# Changing a nanobody against a Micromonosporaceae antibiotic biosynthesis monooxygenase

The nanobody covered a patch of helices, β-strands and a connecting loop on the target, an antibiotic biosynthesis monooxygenase from Micromonosporaceae. All structures and binding effects described here were computed, not measured.

Target sequence: MAFIQIIEYQTDQPDAVQALADQMRSESEASGTAPRFTTLVRGKDRDKANSYVTIVEFPTYADAEASNDDPQVQAFAAAMQNLATAPPRFLNLDVIDRYPA

Starting nanobody: QVQLVESGGGLVQAGGSLRLSCAASGLTFSRYTVGWFRQAPGKEREFVAAINSFFWTYYADSVKGRFTISRDNSKNTQYLQMNSLKPEDTAVYYCAADDSDNLLDTDEYRYWGQGTQVTVSS

Computed backbone of the complex, before any changes:
């Protein structure tokens, strides 16, 4: 069963967050290692100042758990703690329907 | 049955260090947010630190830079490293766990340990 995590966070340093995201992507591409997720989308909330959302989909919940053991993912989480202005909110979803398939 | 068991408490001089451990049985910590709370005599229980299942960490302002929470999912155990201890850190420290990845208030944690005493002498 596919699994989606939604992470809602606030930052007044969005360029620093983007640099972290770019660094992770660059390191993944350089190593030739496929990411554990199937989709990752980052958006800015149009209605709330300094508010952003990451939406990430994994093939299974187990893939998300394994991702948490990756040192790069842990380093990203640690760095984000210095950039977020409030605790993030997490939504953990089992995918029950998708369109298009 | 779920049990959370704290250890590593004791008496230490100001400026010293202690490491608290919390071992779980009856649940798998890797799927839980785990945290530490403390209660001094005559005071309300207060948040100290938490780490969620995705390794996001949270600290009370009073302990930032001095305390570090971590987890070892292979040992079903979480730790609180306490450095530069002060007399105001004297309290009973409680391990707590909940299956939410969000930061929770004290009364929202589902599972609690029995507590371990930390005493910091001046």

Numbering runs sequentially along each chain, not by an antibody scheme. Each variant was compared with the baseline, the best design so far, and its changes were discarded unless noted.

## Glycine in place of Phe55

Glycine at this CDR2 position was predicted to be harmful. The phenyl ring had rested on the target's helical Asn68 and Gln74, whereas glycine only grazed target Ala77. The lost packing probably mattered.

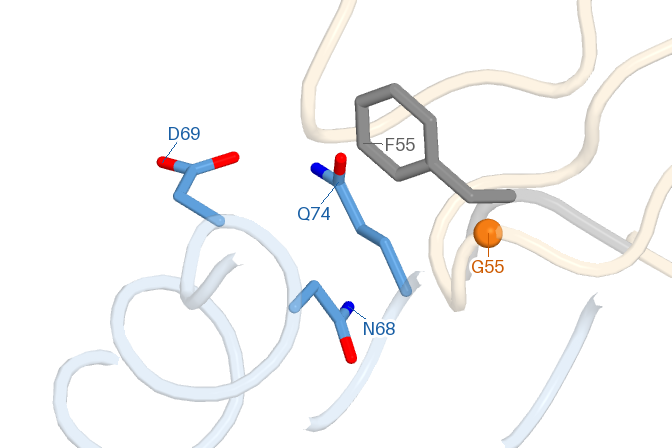
Glycine in place of Phe55 near target Asn68, Asp69 and Gln74, with old side chains gray, new ones orange and target residues blue. These views use one predicted model apiece and draw its polar contacts as dashes; the text follows the consensus of the predictions, so the two can differ.

## Tyrosine in place of Phe55, arginine in place of Asn102

This pair was predicted to be harmful. Tyrosine kept target Asn68 but lost Gln74. In CDR3, Asn102 had packed against target Arg89 and hydrogen-bonded to the Phe90 backbone; arginine held neither, perhaps repelled by Arg89. Either change could have been responsible.

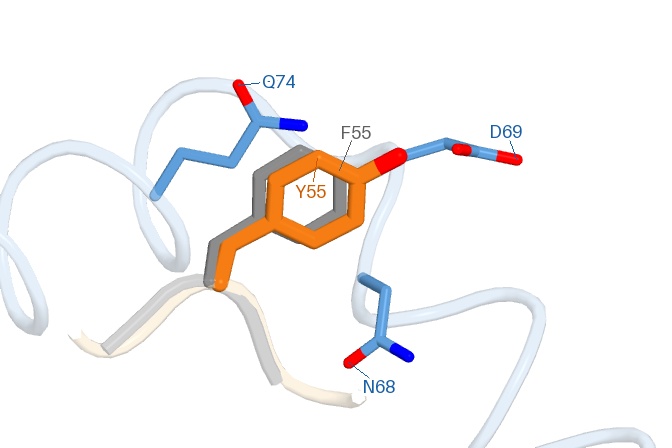
Tyrosine in place of Phe55, with target Asn68, Asp69 and Gln74.

## Glutamine in place of Phe54

Glutamine in CDR2 was predicted to be helpful and entered the baseline. It kept the ring's contact with target Gln5 and traded Asn68 for Phe90, while binder Ser30 gained a hydrogen bond to target Glu65. A flexible amide may have suited this partly polar site better.

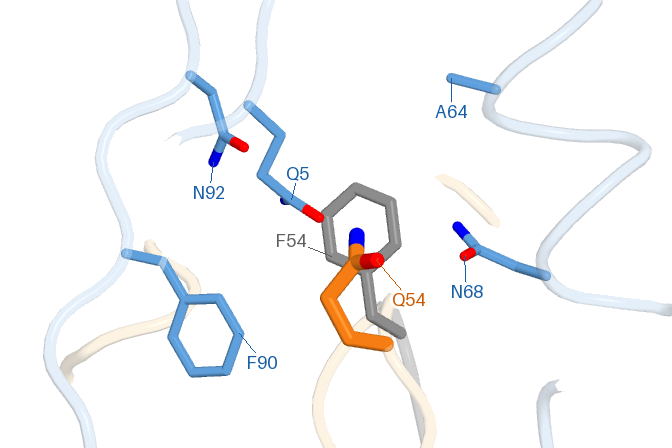
Glutamine in place of Phe54, with target Gln5, Asn68 and Phe90.

## Arginine in place of Ser30, serine in place of Trp56

The prediction for these changes was harmful. In CDR1, arginine exchanged serine's hydrogen bond to target Glu65 for packing and formed a salt bridge with Asp69. In CDR2, Trp56 had spanned target Met80, Gln81, Ala84, Pro88 and Phe90, but serine reached only Phe90. That loss plausibly outweighed the new charge pair.

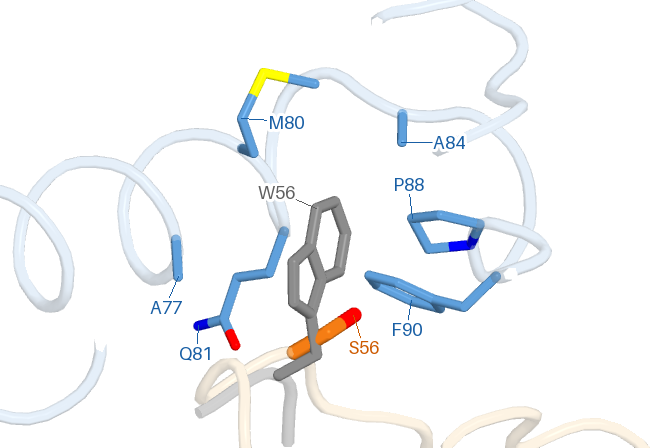
Serine in place of Trp56, with target Met80, Pro88 and Phe90.

## Isoleucine in place of Phe55

Isoleucine was predicted to be harmful. It packed against target Gln74 and Ala77 and made a backbone hydrogen bond with Gln81. These gains apparently did not offset losing target Asn68 and the hydrogen bond from binder Ser30.

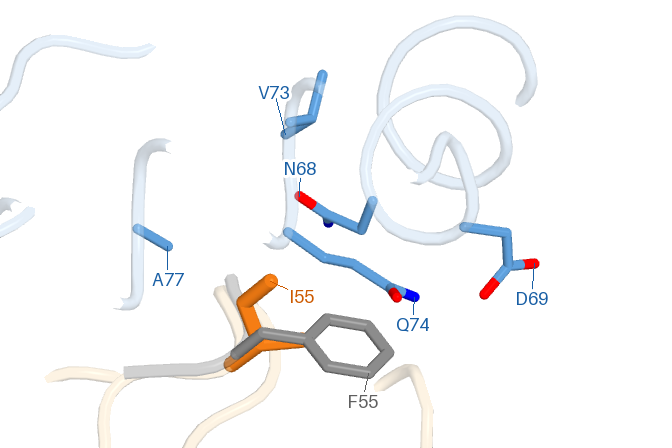
Isoleucine in place of Phe55, with target Asn68, Gln74 and Ala77.

## Lysine in place of Asp101

Reversing this CDR3 charge was predicted to be harmful. Aspartate had lain against target Phe90 and hydrogen-bonded to Asn92, while lysine found no lasting partner. The strand seemed to favor a short hydrogen-bond acceptor.

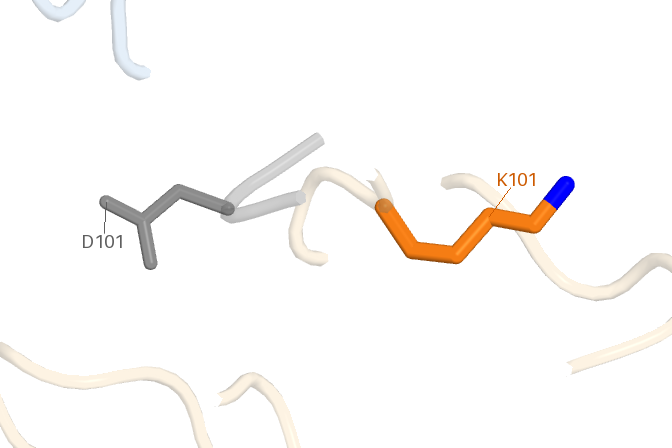
Lysine in place of Asp101, with the old binder laid onto the new pose and no target residue close enough to draw.

## Methionine in place of Phe55

Methionine came out as harmful in the prediction. It retained target Gln74 but not Asn68, suggesting that a flexible hydrophobic chain could not substitute for the ring.

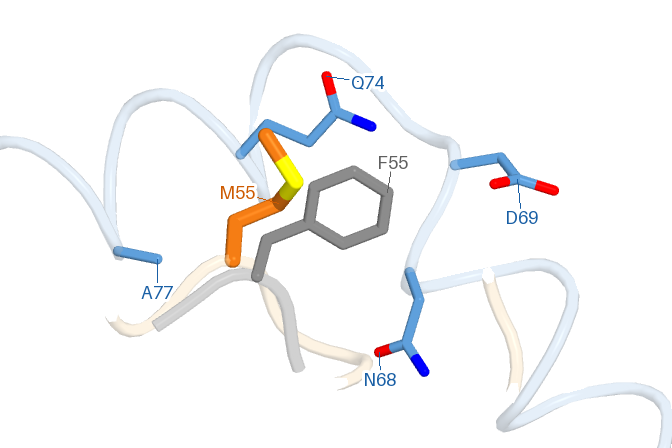
Methionine in place of Phe55, with target Asn68 and Gln74.

## Asparagine in place of Trp56

This change was predicted to be very harmful. The nanobody could no longer be placed reliably on the target. The indole's broad contact with target Met80, Pro88 and Phe90 had probably anchored it, a job beyond a small amide.

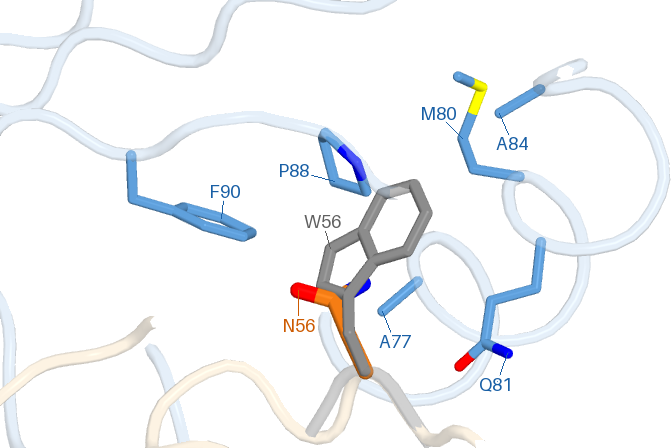
Asparagine in place of Trp56, laid onto the earlier pose, with target Met80, Pro88 and Phe90.

## Tyrosine in place of Ser53, threonine in place of Asn102

Together these were predicted to be strongly harmful. Threonine preserved the hydrogen bond to the target's Phe90 backbone, though not the packing on that residue. In CDR2, tyrosine lost Ser53's backbone hydrogen bond to target Asn68, and binder Arg31 stopped packing on target Tyr61 and Glu65. Crowding by the ring was a possible cause.

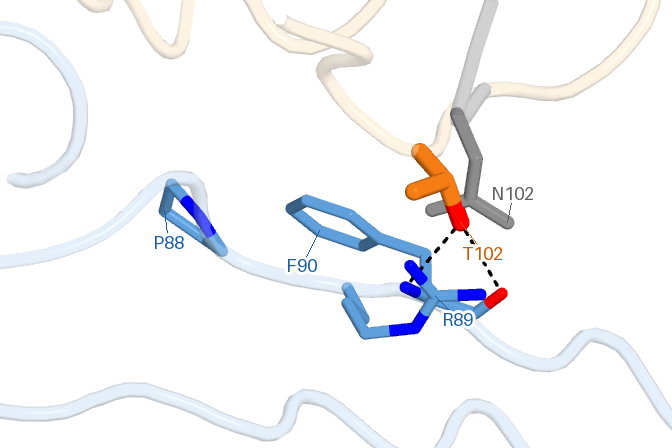
Threonine in place of Asn102, with target Pro88, Arg89 and Phe90.

## Phenylalanine in place of Ser53, asparagine in place of Phe55

A harmful effect was predicted for this variant. Phe53 merely brushed target Asn68, losing the backbone hydrogen bond. Asn55 gained one with target Gln81 but gave up the packing on Asn68 and Gln74. Both changes thus loosened contact with Asn68.

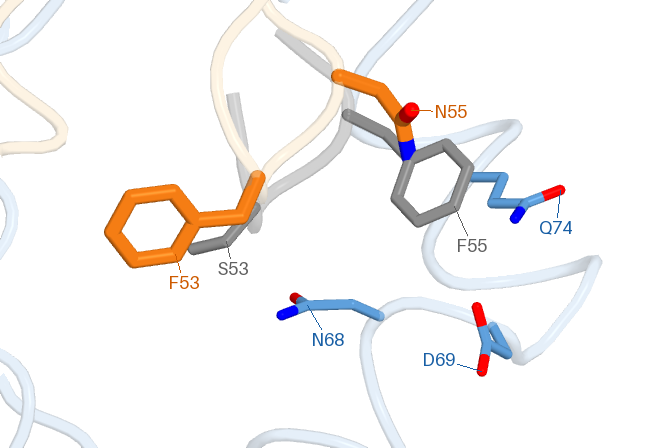
Phenylalanine in place of Ser53 and asparagine in place of Phe55, with target Asn68, Asp69 and Gln74.

## Glycine in place of Phe55, tryptophan in place of Tyr58

The combination was predicted to be very helpful and became the baseline. Tyr58 in CDR2 had lacked a stable contact, whereas tryptophan lay along the target loop from Ala84 to Pro87. Glycine only skimmed the helix, but binder Ser53 now hydrogen-bonded to target Asn68 and, through its backbone, Gln74. Binder Arg31 gained a salt bridge with target Asp69.

The indole may have supplied new packing while glycine let CDR2 settle closer. Glycine alone had been predicted harmful in the starting design, and tryptophan was never tried alone, so the credit could not be divided.

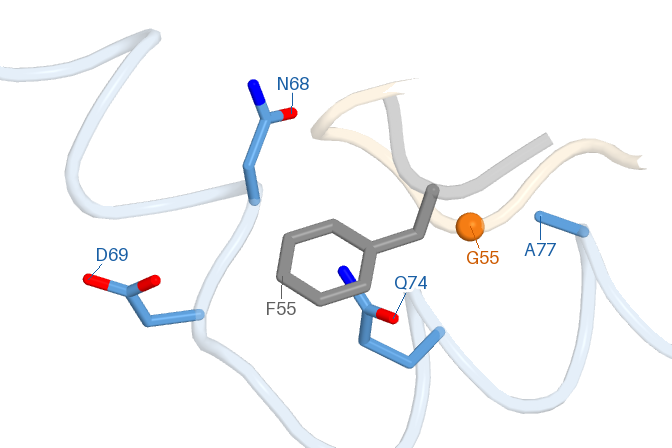
Glycine in place of Phe55, with target Asn68, Gln74 and Ala77.

## Isoleucine in place of Leu104

This CDR3 change was predicted to be helpful and was carried forward. Leucine had made no consistent contact, but isoleucine packed on target Pro87. Its branching probably fitted the proline better, although binder Arg71 lost a hydrogen bond to target Gln74.

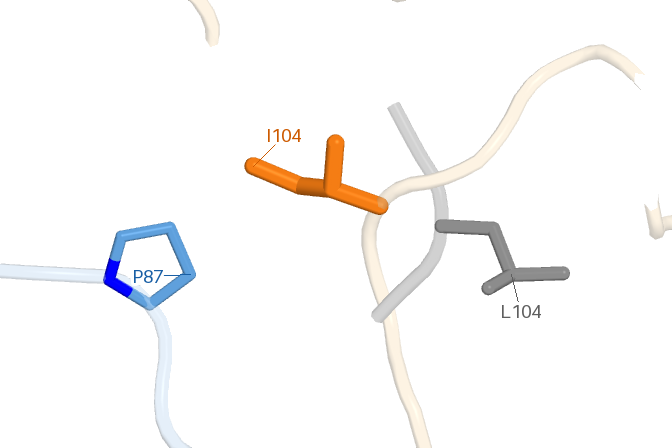
Isoleucine in place of Leu104, with target Pro87.

## Tryptophan in place of Ser53

The predicted effect was severely harmful. The indole reached target Tyr61 and Glu65 but sacrificed serine's hydrogen bonds to Asn68 and Gln74. Binder Arg31 and Gln54 also lost contacts, suggesting that bulk here displaced the neighbors.

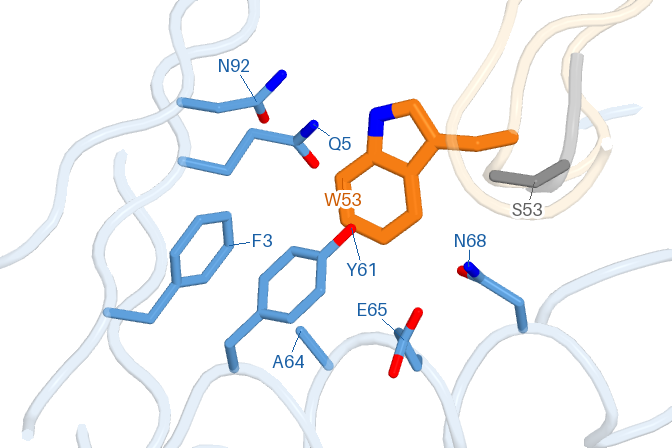
Tryptophan in place of Ser53, with target Tyr61, Glu65 and Asn68.

## Aspartate in place of Gly55

Aspartate was predicted to be highly harmful. Where glycine had skimmed the target helix, it found no partner, and binder Ser53's hydrogen bonds and Arg31's salt bridge disappeared. An unpaired charge or reduced backbone freedom could have unsettled the loop.

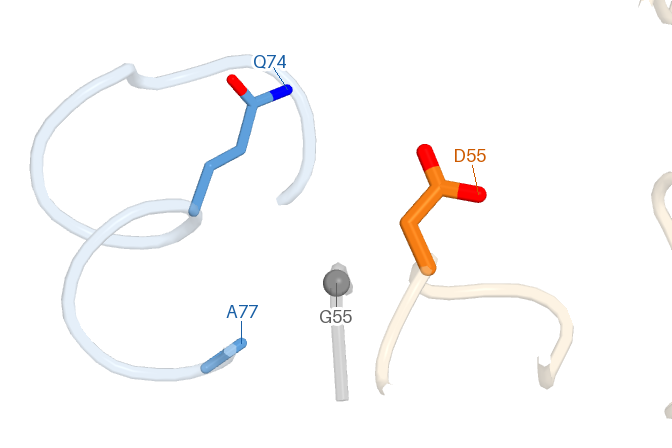
Aspartate in place of Gly55, with target Gln74 and Ala77.

## Tyrosine in place of Gln54

Tyrosine here was predicted to be very harmful. It kept hydrogen bonds with target Gln5 and Gln74 but lost the one to Asn68 and the packing on Val73. Binder Trp56 also left target Tyr9. As with phenylalanine, a ring seemed less suitable than the amide.

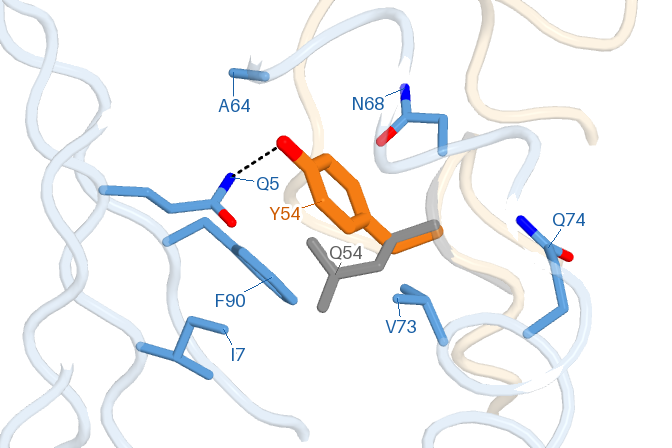
Tyrosine in place of Gln54, with target Gln5, Asn68, Val73 and Gln74.

## Arginine in place of Asn52 and of Ser53

These CDR2 changes were predicted to be strongly harmful. Arg52 packed on target Phe90, which asparagine had only grazed, but Arg53 lost serine's hydrogen bonds. Binder Gln54 lost its bonds to target Gln5 and Asn68, so the long side chains probably disrupted this polar network.

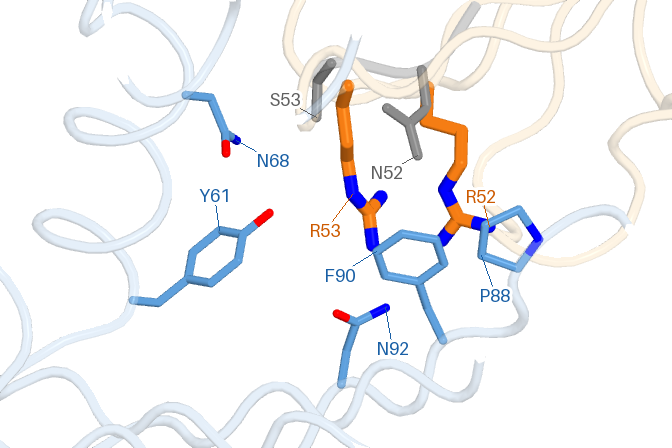
Arginines in place of Asn52 and Ser53, with target Tyr61, Asn68 and Phe90.

## Serine in place of Thr57, threonine in place of Leu103

The prediction rated this pair very harmful. Serine lost the CDR2 threonine's hydrogen bond to target Gln81, and Thr103 lost the CDR3 leucine's packing on target Pro88. Binder Asp101 also stopped bonding to target Gln5. Both smaller side chains apparently fitted less snugly.

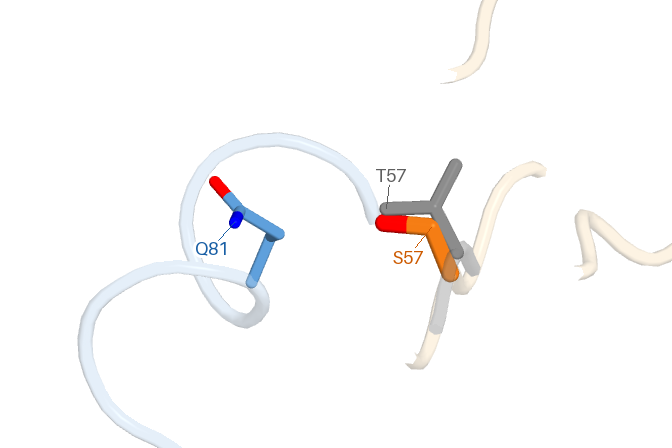
Serine in place of Thr57, with target Gln81.

## Leucine in place of Arg31, methionine in place of Gly55

A large harmful effect was predicted. Leucine removed the CDR1 salt bridge to target Asp69. Methionine packed on target Gln74, but binder Ser53 lost its bond there and Gln54 left target Val73. Lost charge and added bulk may both have contributed.

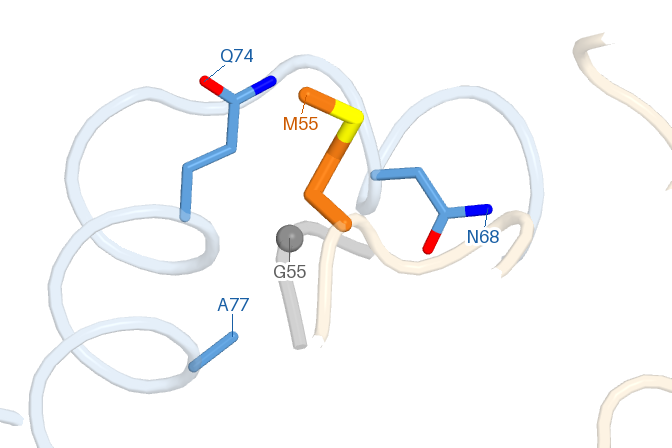
Methionine in place of Gly55, with target Asn68, Gln74 and Ala77.

## The final design

The best design carried Gln54, Gly55, Trp58 and Ile104. It was predicted to bind far better than the start, with a confidently modelled interface.

Final nanobody: QVQLVESGGGLVQAGGSLRLSCAASGLTFSRYTVGWFRQAPGKEREFVAAINSQGWTWYADSVKGRFTISRDNSKNTQYLQMNSLKPEDTAVYYCAADDSDNLIDTDEYRYWGQGTQVTVSS

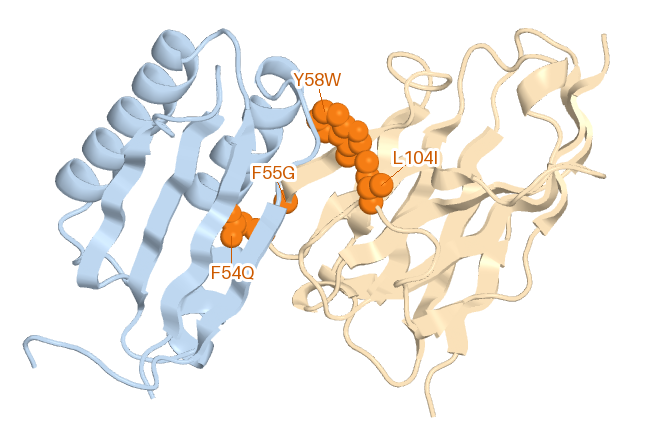
The final complex, with the target pale blue, the binder pale orange and side chains that differ from the start as orange spheres.

## What this target wants

The predictions favored a large aromatic anchor at binder position 56, against target Ile7, Tyr9, Ala77, Met80, Pro88 and Phe90. Nonpolar packing continued with Trp58 along the target's Ala84 to Pro87 loop, and Leu103 and Ile104 on its prolines.

Around this core, they favored precise polar contacts: small Ser53 and the Gln54 amide at target Asn68 and Gln74, Asp101 at target Gln5 and Asn92, and an acidic partner, target Asp69, for Arg31. Thr57 at target Gln81 and Asn102 at the target's Phe90 backbone were best retained, though neither was changed alone.

Position 55 depended on context, with phenylalanine favored early and glycine alongside Gln54 and Trp58. The predictions argued against bulk at 53, rings at 54, aspartate at 55, small polar residues at 56 and lysine at 101.